# Nanobody variants against a Fusobacterium DarT domain

The nanobody covers a patch of helices and loops on a DarT domain-containing protein from Fusobacterium, where aromatic and aliphatic side chains lie among charged ones.

Target sequence: MFGIHHLTHINNLDNILKNELMARNKLKELDYEFTDTAENDIILKRNELNNCIPFHFSFIQEVYGIPYNYAVCKKRKPEEMIFLVATIKVDNSKLFDFLLYHPVSEYCEKFNSFSSFYNSFLEEIKKYTNEIGFINYSEQEVKNLLMSELLVNYDKIKIDKNWQIWVYSQEVKLEIEKKFEKNYENTENLPEIIVDKNKIYFRKL

Starting nanobody: QLQLVESGGGLVQAGGSMRLSCAASRNILGYAMGWHRQAPGKQRELVANILLDLTYYADSVKGRFTISRDNTKNTVYLQMNSLKVEDTAVYYCAAVKLSYDELYWGQGTQVTVSS

Predicted starting complex, target first:
């Protein structure tokens, strides 16, 4: 089993819960309004990968942090952002591509299992790690490695009680809970809302 | 704050074995955990470190010492085999949180290897 997360704007949450989490190209095809925080040149470089739903790995976030998450949270108030979090059983299914390095990197390598990805991540990160575990976050190749992705080769994913919504503060949690009660007759299949008290996800590098 | 408590030190004959334990006050999964040692009159030196499933050993202990962790017990171990008199030192557990530049130390446990 392995943990995954997806960073998005709080304004997207209602559409995601009602209409599922969609790949970028599927959102455009259906003409759904969403708040896109990605850089335009990255969108163009991803090309066919915009047909997949991208996630990052929780073990990378917990140990190293992910430069992309920090950059977005620096440009936007953390109260505007949410993390969709789940634990996935290990699966070598045709739905999953495990990308070592960010897909725009020339070093990006695809794996079909978490175990092979994880072992290769350890081999690569060791090259940048000193004897006590410190890394140089200024190196672009380190940044790309930390932004390794799970790509889900599917148009959309249901976000339900098997997921968690991680938020910056108690105030954000209460705001979302009020919207749940207003907009949904039955909330039992909705994700649990977790305040990130220890700043695991809402931290600065 | 993360608290670290070492145990398992003591007196052992050369060639013997000993296991040190370091119990953490909370989850250690996101930390680089390590053992350092300081002999009298010398600087503290890194002995072994574990981060995720990556391990490091000082050349002087490689092949004789094994670091491991049990995340269910929030505990890190140092198995020391084929002990030598020069392994005599105070052994300290350390925890490093990479992204916060946080370093925590235990109080240390004495290991004495007699000839």
């Amino acid at each position: 089993m392995f943990g995954i997360h997806h960073l998005t704007h709080i304004n997207n949450l209602d559409n995601i819960l009602k209409n599922e989490l969609m790949a970028r190209n599927k959102l455009k095809e259906l003409d759904y309004e969403f708040t896109d925080t990605a850089e335009n040149d990255i969108i163009l470089k991803r090309n066919e990968l915009n047909n997949c739903i991208p996630f990052h790995f929780s073990f990378i976030q917990e140990v190293y942090g992910i430069p992309y998450n920090y950059a977005v949270c620096k440009k936007r108030k953390p109260e505007e952002m949410i993390f969709l979090v789940a634990t996935i059983k290990v699966d070598n299914s045709k739905l999953f591509d495990f990308l070592l390095y960010h897909p725009v990197s020339e070093y990006c390598e695809k794996f079909n299992s978490f175990s092979s990805f994880y072992n290769s991540f350890l081999e690569e990160i060791k090259k940048y790690t000193n004897e006590i575990g410190f890394i140089n976050y200024s190196e672009q190749e380190v940044k790309n490695l930390l932004m390794s992705e799970l790509l889900v080769n599917y148009d959309k994913i249901k976000i339900d009680k098997n997921w968690q919504i991680w938020v910056y503060s108690q105030e954000v949690k209460l705001e979302i809970e009020k919207k749940f009660e207003k907009n949904y007759e039955n909330t039992e299949n909705l994700p649990e809302i977790i305040v990130d008290k220890n700043k695991i996800y809402f931290r600065k590098l | 704050q993360l608290q670290l408590v070492e145990s398992g030190g003591g007196l052992v004959q050369a060639g013997g074995s000993m296991r040190l334990s370091c119990a953490a006050s909370r989850n250690i999964l996101g930390y680089a955990m390590g053992w350092h040692r300081q002999a009298p009159g010398k600087q503290r030196e890194l002995v072994a470190n574990i981060l995720l499933d990556l391990t490091y050993y000082a050349d002087s202990v490689k092949g004789r010492f094994t670091i491991s962790r049990d995340n269910t017990k929030n505990t890190v171990y140092l198995q020391m085999n084929s002990l030598k008199v020069e392994d005599t030192a105070v052994y300290y557990c350390a925890a490093v949180k990479l992204s916060y530049d946080e370093l925590y130390w235990g109080q240390g446990t004495q290991v004495t290897v007699s000839s």

All structures and outcomes here are computed predictions, with nothing measured in a laboratory. Numbering is sequential along each chain and follows no antibody scheme. Each candidate is built on the running best, initially the starting nanobody, and compared with it.

## D101Y

Asp101 in the binder's CDR3 only grazes target Phe134. What does tyrosine do there?

Result: Predicted affinity stays about level, and aspartate remains. The ring rests against target Phe134 and Tyr137, but the added contact brings no clear benefit.

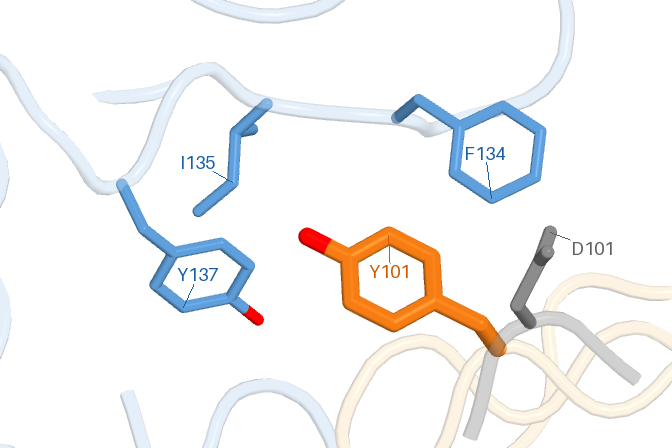
D101Y near target Phe134, Ile135 and Tyr137, with the old side chain gray, the new one orange and target residues blue. The close-ups each come from a single predicted structure, whose polar contacts are dashed; some don't hold up in repeat predictions, and the text doesn't count them.

## V96Y/S99P

In CDR3, Val96 lies against target Phe134, and Ser99 hydrogen-bonds to target Arg203. How do tyrosine and proline fare together?

Result: Computed binding drops sharply, and no reliable pose emerges. Either change could be responsible, tyrosine through its bulk or proline by restricting the loop's backbone.

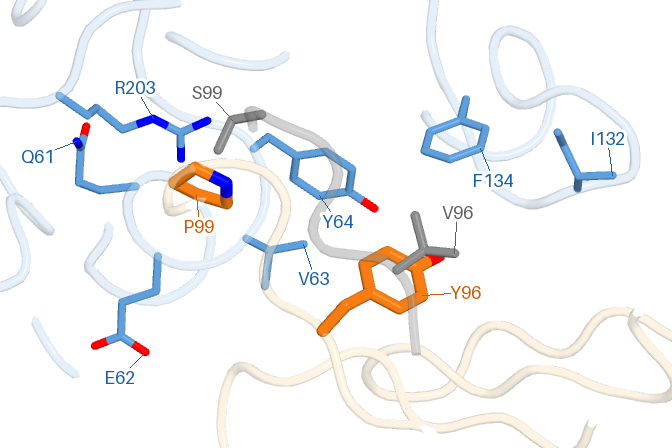
V96Y/S99P with target Tyr64, Phe134 and Arg203.

## L54R

Leu54 in CDR2 touches Leu122 on a target helix. What happens with arginine?

Result: The candidate is predicted to bind far more weakly and cannot be placed with confidence. A charged group probably suits this hydrophobic contact poorly.

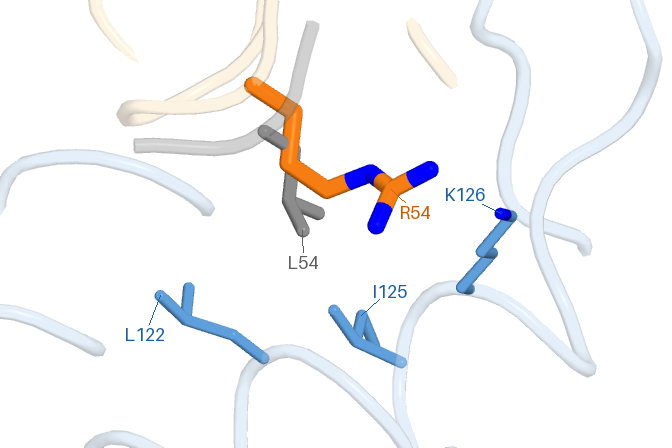
L54R with target Leu122, Ile125 and Lys126.

## L98I

Leu98 in CDR3 contacts target Tyr64, Gly133 and Phe134. Does its isomer behave differently?

Result: Predicted affinity rises, and L98I joins the running best. Of those partners, isoleucine keeps only Gly133, so the contacts do not explain the gain. Branching nearer the backbone may favor a useful loop shape.

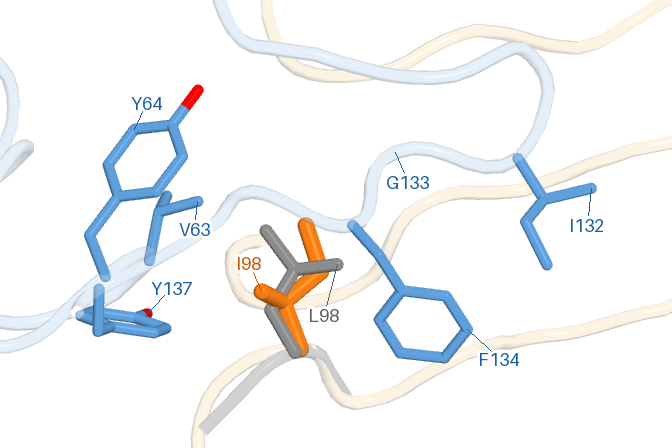
L98I with target Tyr64, Gly133 and Phe134.

## S99A

Ser99 in CDR3 bonds to target Arg203 through its backbone. What follows from removing the serine hydroxyl?

Result: The change is expected to help and is kept. Ala99 retains that bond, adds a backbone-to-backbone hydrogen bond with target Val63 and touches target Tyr64, which binder Leu51 no longer contacts. A methyl group may let the loop settle closer.

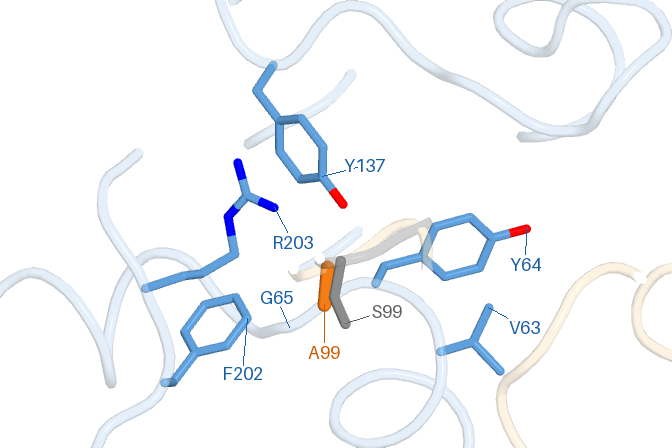
S99A with target Val63, Tyr64 and Arg203.

## L29Y

Leu29 in CDR1 scarcely reaches target Glu62. How does tyrosine compare?

Result: Computed binding goes down, although the ring meets Glu62 and binder Tyr100 gains a hydrogen bond to the backbone of target Lys199. One possible cost is a partly buried hydroxyl with no partner.

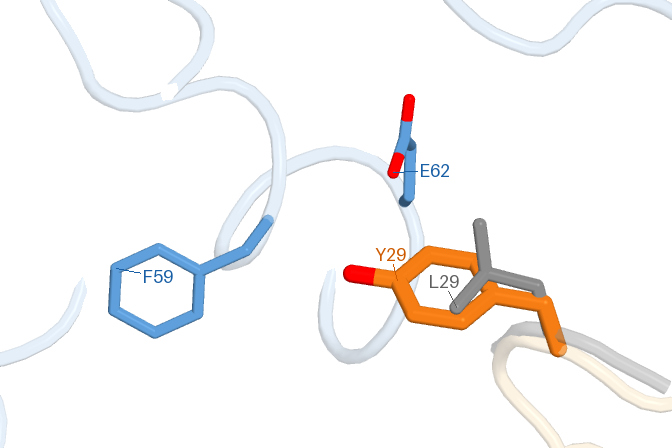
L29Y with target Phe59 and Glu62.

## Y100T

Tyr100 in CDR3 leans on target Asn198 and hydrogen-bonds to its backbone. What if threonine takes its place?

Result: Predicted affinity falls. Thr100 makes no lasting target contact, and neighboring contacts rearrange. Its hydroxyl probably cannot reach as far as tyrosine's.

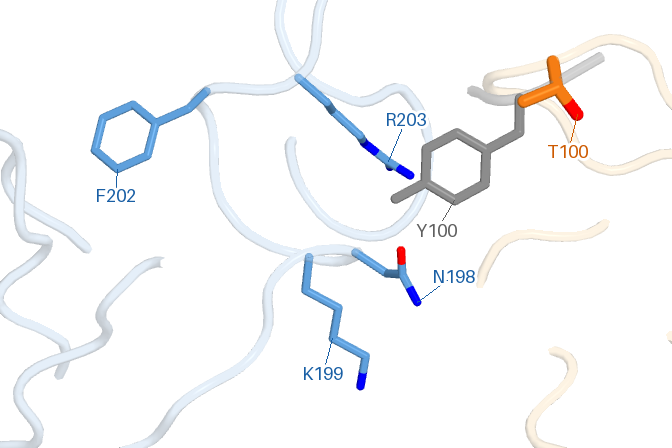
Y100T with target Asn198, Lys199 and Arg203.

## G30H

Gly30 in CDR1 brushes target Glu62 and Val63. What is the effect of histidine?

Result: It is expected to hurt. His30 contacts both residues and hydrogen-bonds to Glu62, but binder Ala99 loses its bond to target Arg203. Fitting a side chain here may disturb CDR3.

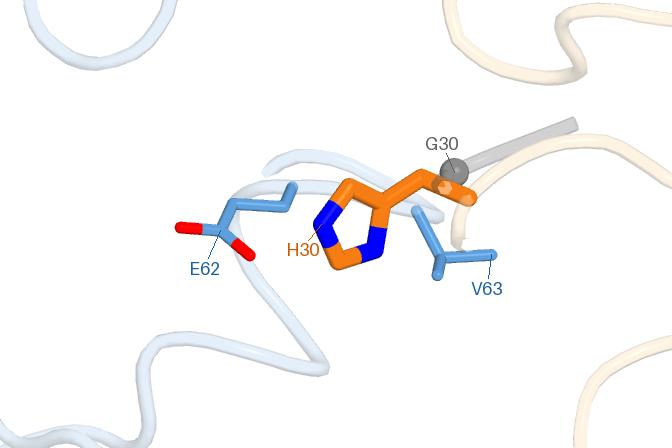
G30H with target Glu62 and Val63.

## L54Q

In the running best, Leu54 sits against target Leu122 and Lys126. How does neutral, polar glutamine do?

Result: Predicted affinity falls steeply. Gln54 keeps only the Leu122 contact, and binder Asn49 parts from target Ile132. Together with L54R, this suggests that the site needs a nonpolar side chain.

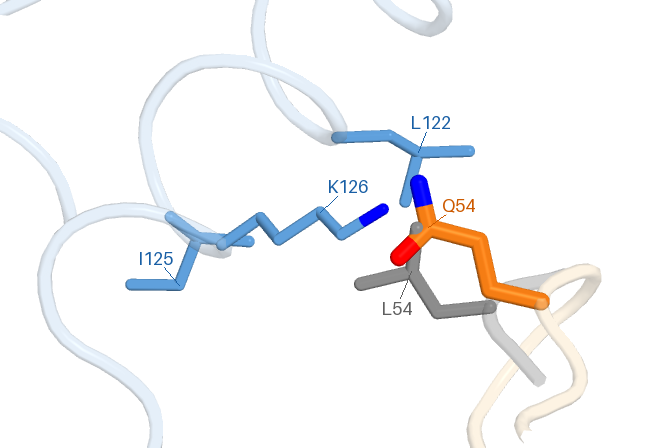
L54Q with target Leu122, Ile125 and Lys126.

## I98R

Binder Ile98 now touches target Tyr64, Gly133 and Tyr137, and its backbone bonds to target Arg203. What does arginine do here?

Result: Computed binding goes far down, leaving no trustworthy pose. A long, positive side chain may fit badly in this aromatic recess, especially near Arg203.

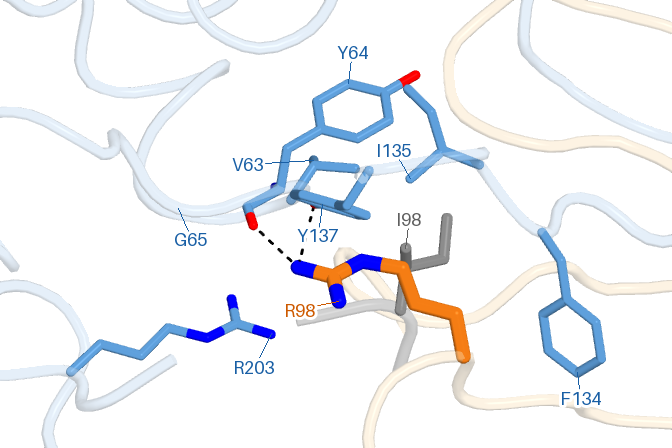
I98R with target Tyr64, Tyr137 and Arg203.

## Y100W

Binder Tyr100 contacts target Asn198 and bonds to its backbone. How does a larger ring compare?

Result: This candidate is predicted to bind more weakly. Trp100 lies against target Lys199 and Arg203 but lacks the hydrogen bond. As with threonine, losing a well-placed hydroxyl may be the cost.

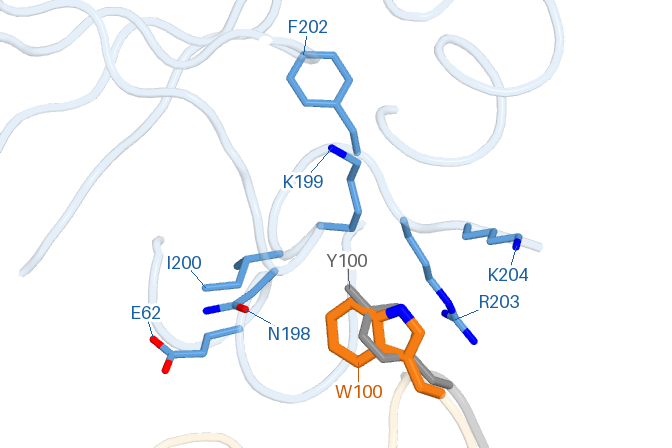
Y100W with target Asn198, Lys199 and Arg203.

## L29F/D101N

Binder Leu29 skims target Glu62, while binder Asp101 now forms a salt bridge with target Arg203. What do phenylalanine and asparagine do together?

Result: Computed binding goes up, and both changes are carried forward. Phe29 nestles against target Phe59, Glu62 and Val63, with no hydroxyl to satisfy. Asn101 trades the salt bridge for contact with target Phe134 and a hydrogen bond to the backbone of target Ile135. Either change, or both, could account for the gain.

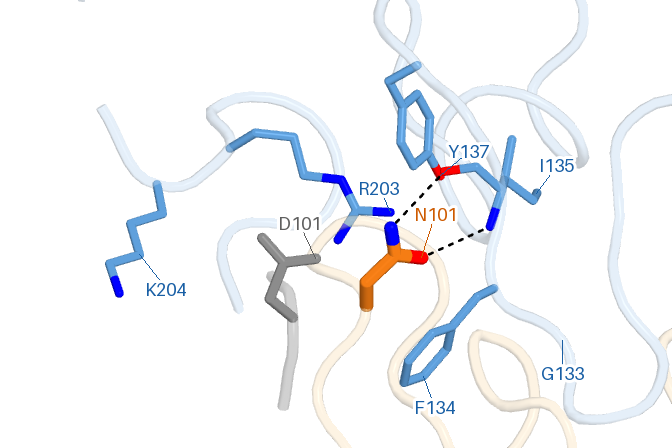
D101N with target Phe134, Ile135 and Arg203.

## L52T

Leu52 in CDR2 sits among target Phe59, Tyr64 and Leu122. What happens with the smaller threonine?

Result: Much weaker binding is predicted. Thr52 hardly reaches the target, and binder Asp53 loses its hydrogen bond and packing with target Tyr118. Leucine probably fills a hydrophobic hollow and steadies its neighbor.

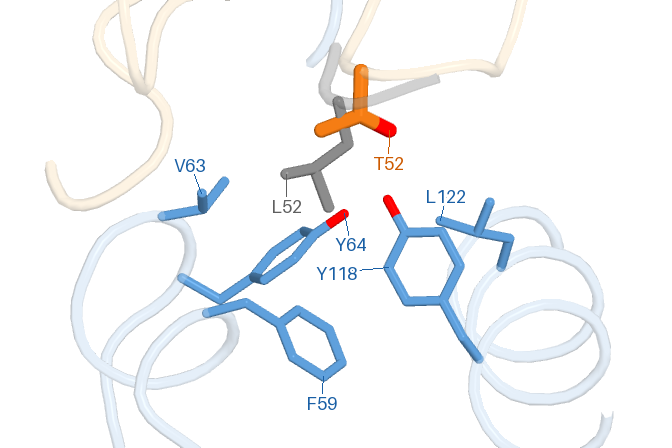
L52T with target Phe59, Tyr64, Tyr118 and Leu122.

## N49I

Asn49 in CDR2 hydrogen-bonds to the backbone of target Glu131 and touches target Ile132. How does isoleucine fare?

Result: The change is expected to hurt badly. Ile49 still touches Ile132 but cannot make the hydrogen bond, and nearby contacts shift. The amide seems to help align the binder with this target loop.

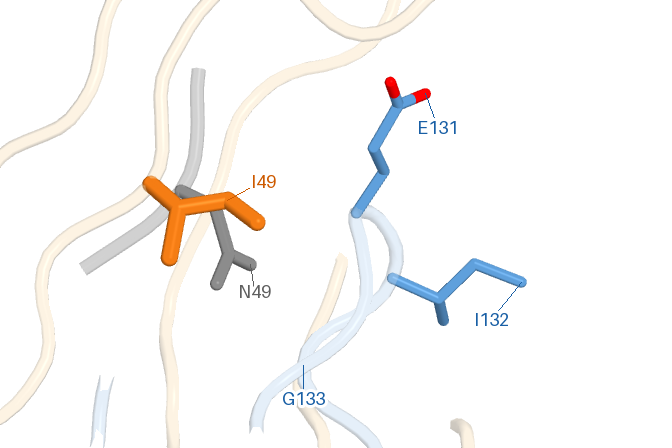
N49I with target Glu131, Ile132 and Gly133.

## V96Y

Binder Val96 rests on target Phe134. What does tyrosine do as a single change?

Result: The candidate is predicted to bind more tightly and becomes the running best. Tyr96 spans target Ile132, Gly133 and Phe134, probably covering the loop better, and binder Lys97 and Ala99 regain hydrogen bonds to the target. This points to proline as the trouble in V96Y/S99P, although the surrounding sequence also differs.

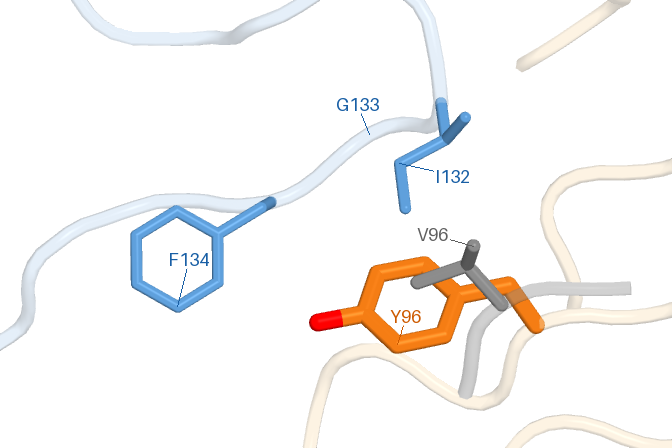
V96Y with target Ile132, Gly133 and Phe134.

## N49L/L54W

Binder Asn49 bonds to the backbone of target Glu131 and touches Ile132 beside it, while binder Leu54 contacts target Leu122 and Lys126. What follows from leucine and tryptophan?

Result: Predicted affinity plunges, and the pose is too uncertain to read. Leucine lacks the hydrogen-bonding amide and tryptophan may crowd the helix, but their effects cannot be separated.

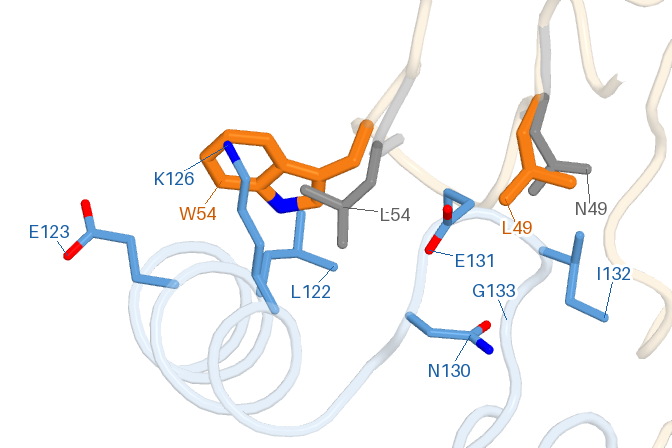
N49L/L54W laid onto the earlier design's pose, with target Leu122, Lys126, Glu131 and Ile132.

## Y56H

Tyr56 in CDR2 lies against target Glu131. Does histidine make a difference?

Result: Computed binding is essentially unchanged, so tyrosine stays. His56 keeps the contact, suggesting that either ring serves.

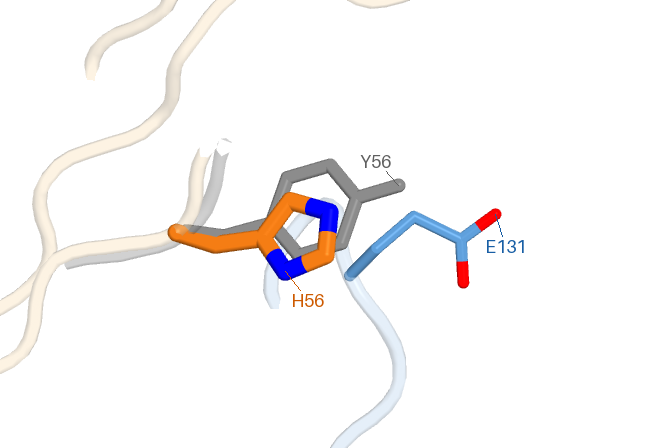
Y56H with target Glu131.

## What does this target want from a binder?

The overall best carries L29F/V96Y/L98I/S99A/D101N. It is predicted to bind far more tightly than the start, with a confidently modelled interface.

Final nanobody: QLQLVESGGGLVQAGGSMRLSCAASRNIFGYAMGWHRQAPGKQRELVANILLDLTYYADSVKGRFTISRDNTKNTVYLQMNSLKVEDTAVYYCAAYKIAYNELYWGQGTQVTVSS

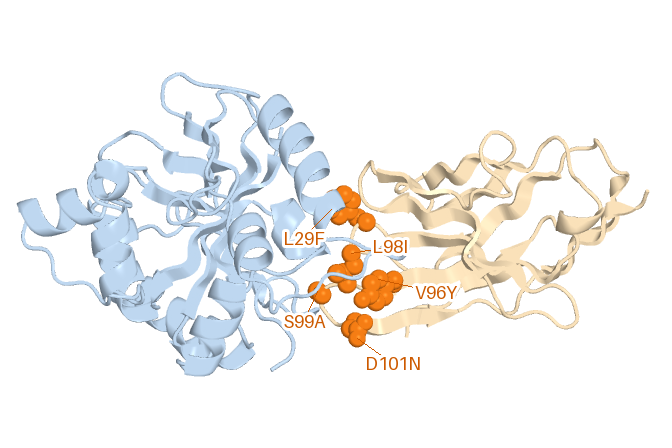
The final complex, with the target pale blue, the binder pale orange and side chains that differ from the start as orange spheres.

Against the target's helices, the predictions favor leucines at binder positions 52 and 54, covering target Phe59, Val63 and Leu122, with binder Asp53 bonding to target Tyr118. Along the target loop from Glu131 to Phe134, they favor a hydrogen-bonding asparagine at binder position 49 and a broad tyrosine ring at 96.

Further along CDR3, they favor nonpolar isoleucine at 98, small alanine at 99 and a tyrosine at 100 that reaches the target backbone. Binder Phe29 and Asn101 are supported only as a pair, while position 56 accepts tyrosine or histidine.

The predictions argue against polar replacements at binder positions 52 and 54, arginine at 98, aliphatic residues at 49, tyrosine at 29, histidine at 30, threonine or tryptophan at 100, and probably proline at 99. Extra contacts alone are a poor guide, since several larger side chains touch more of the target without raising predicted affinity.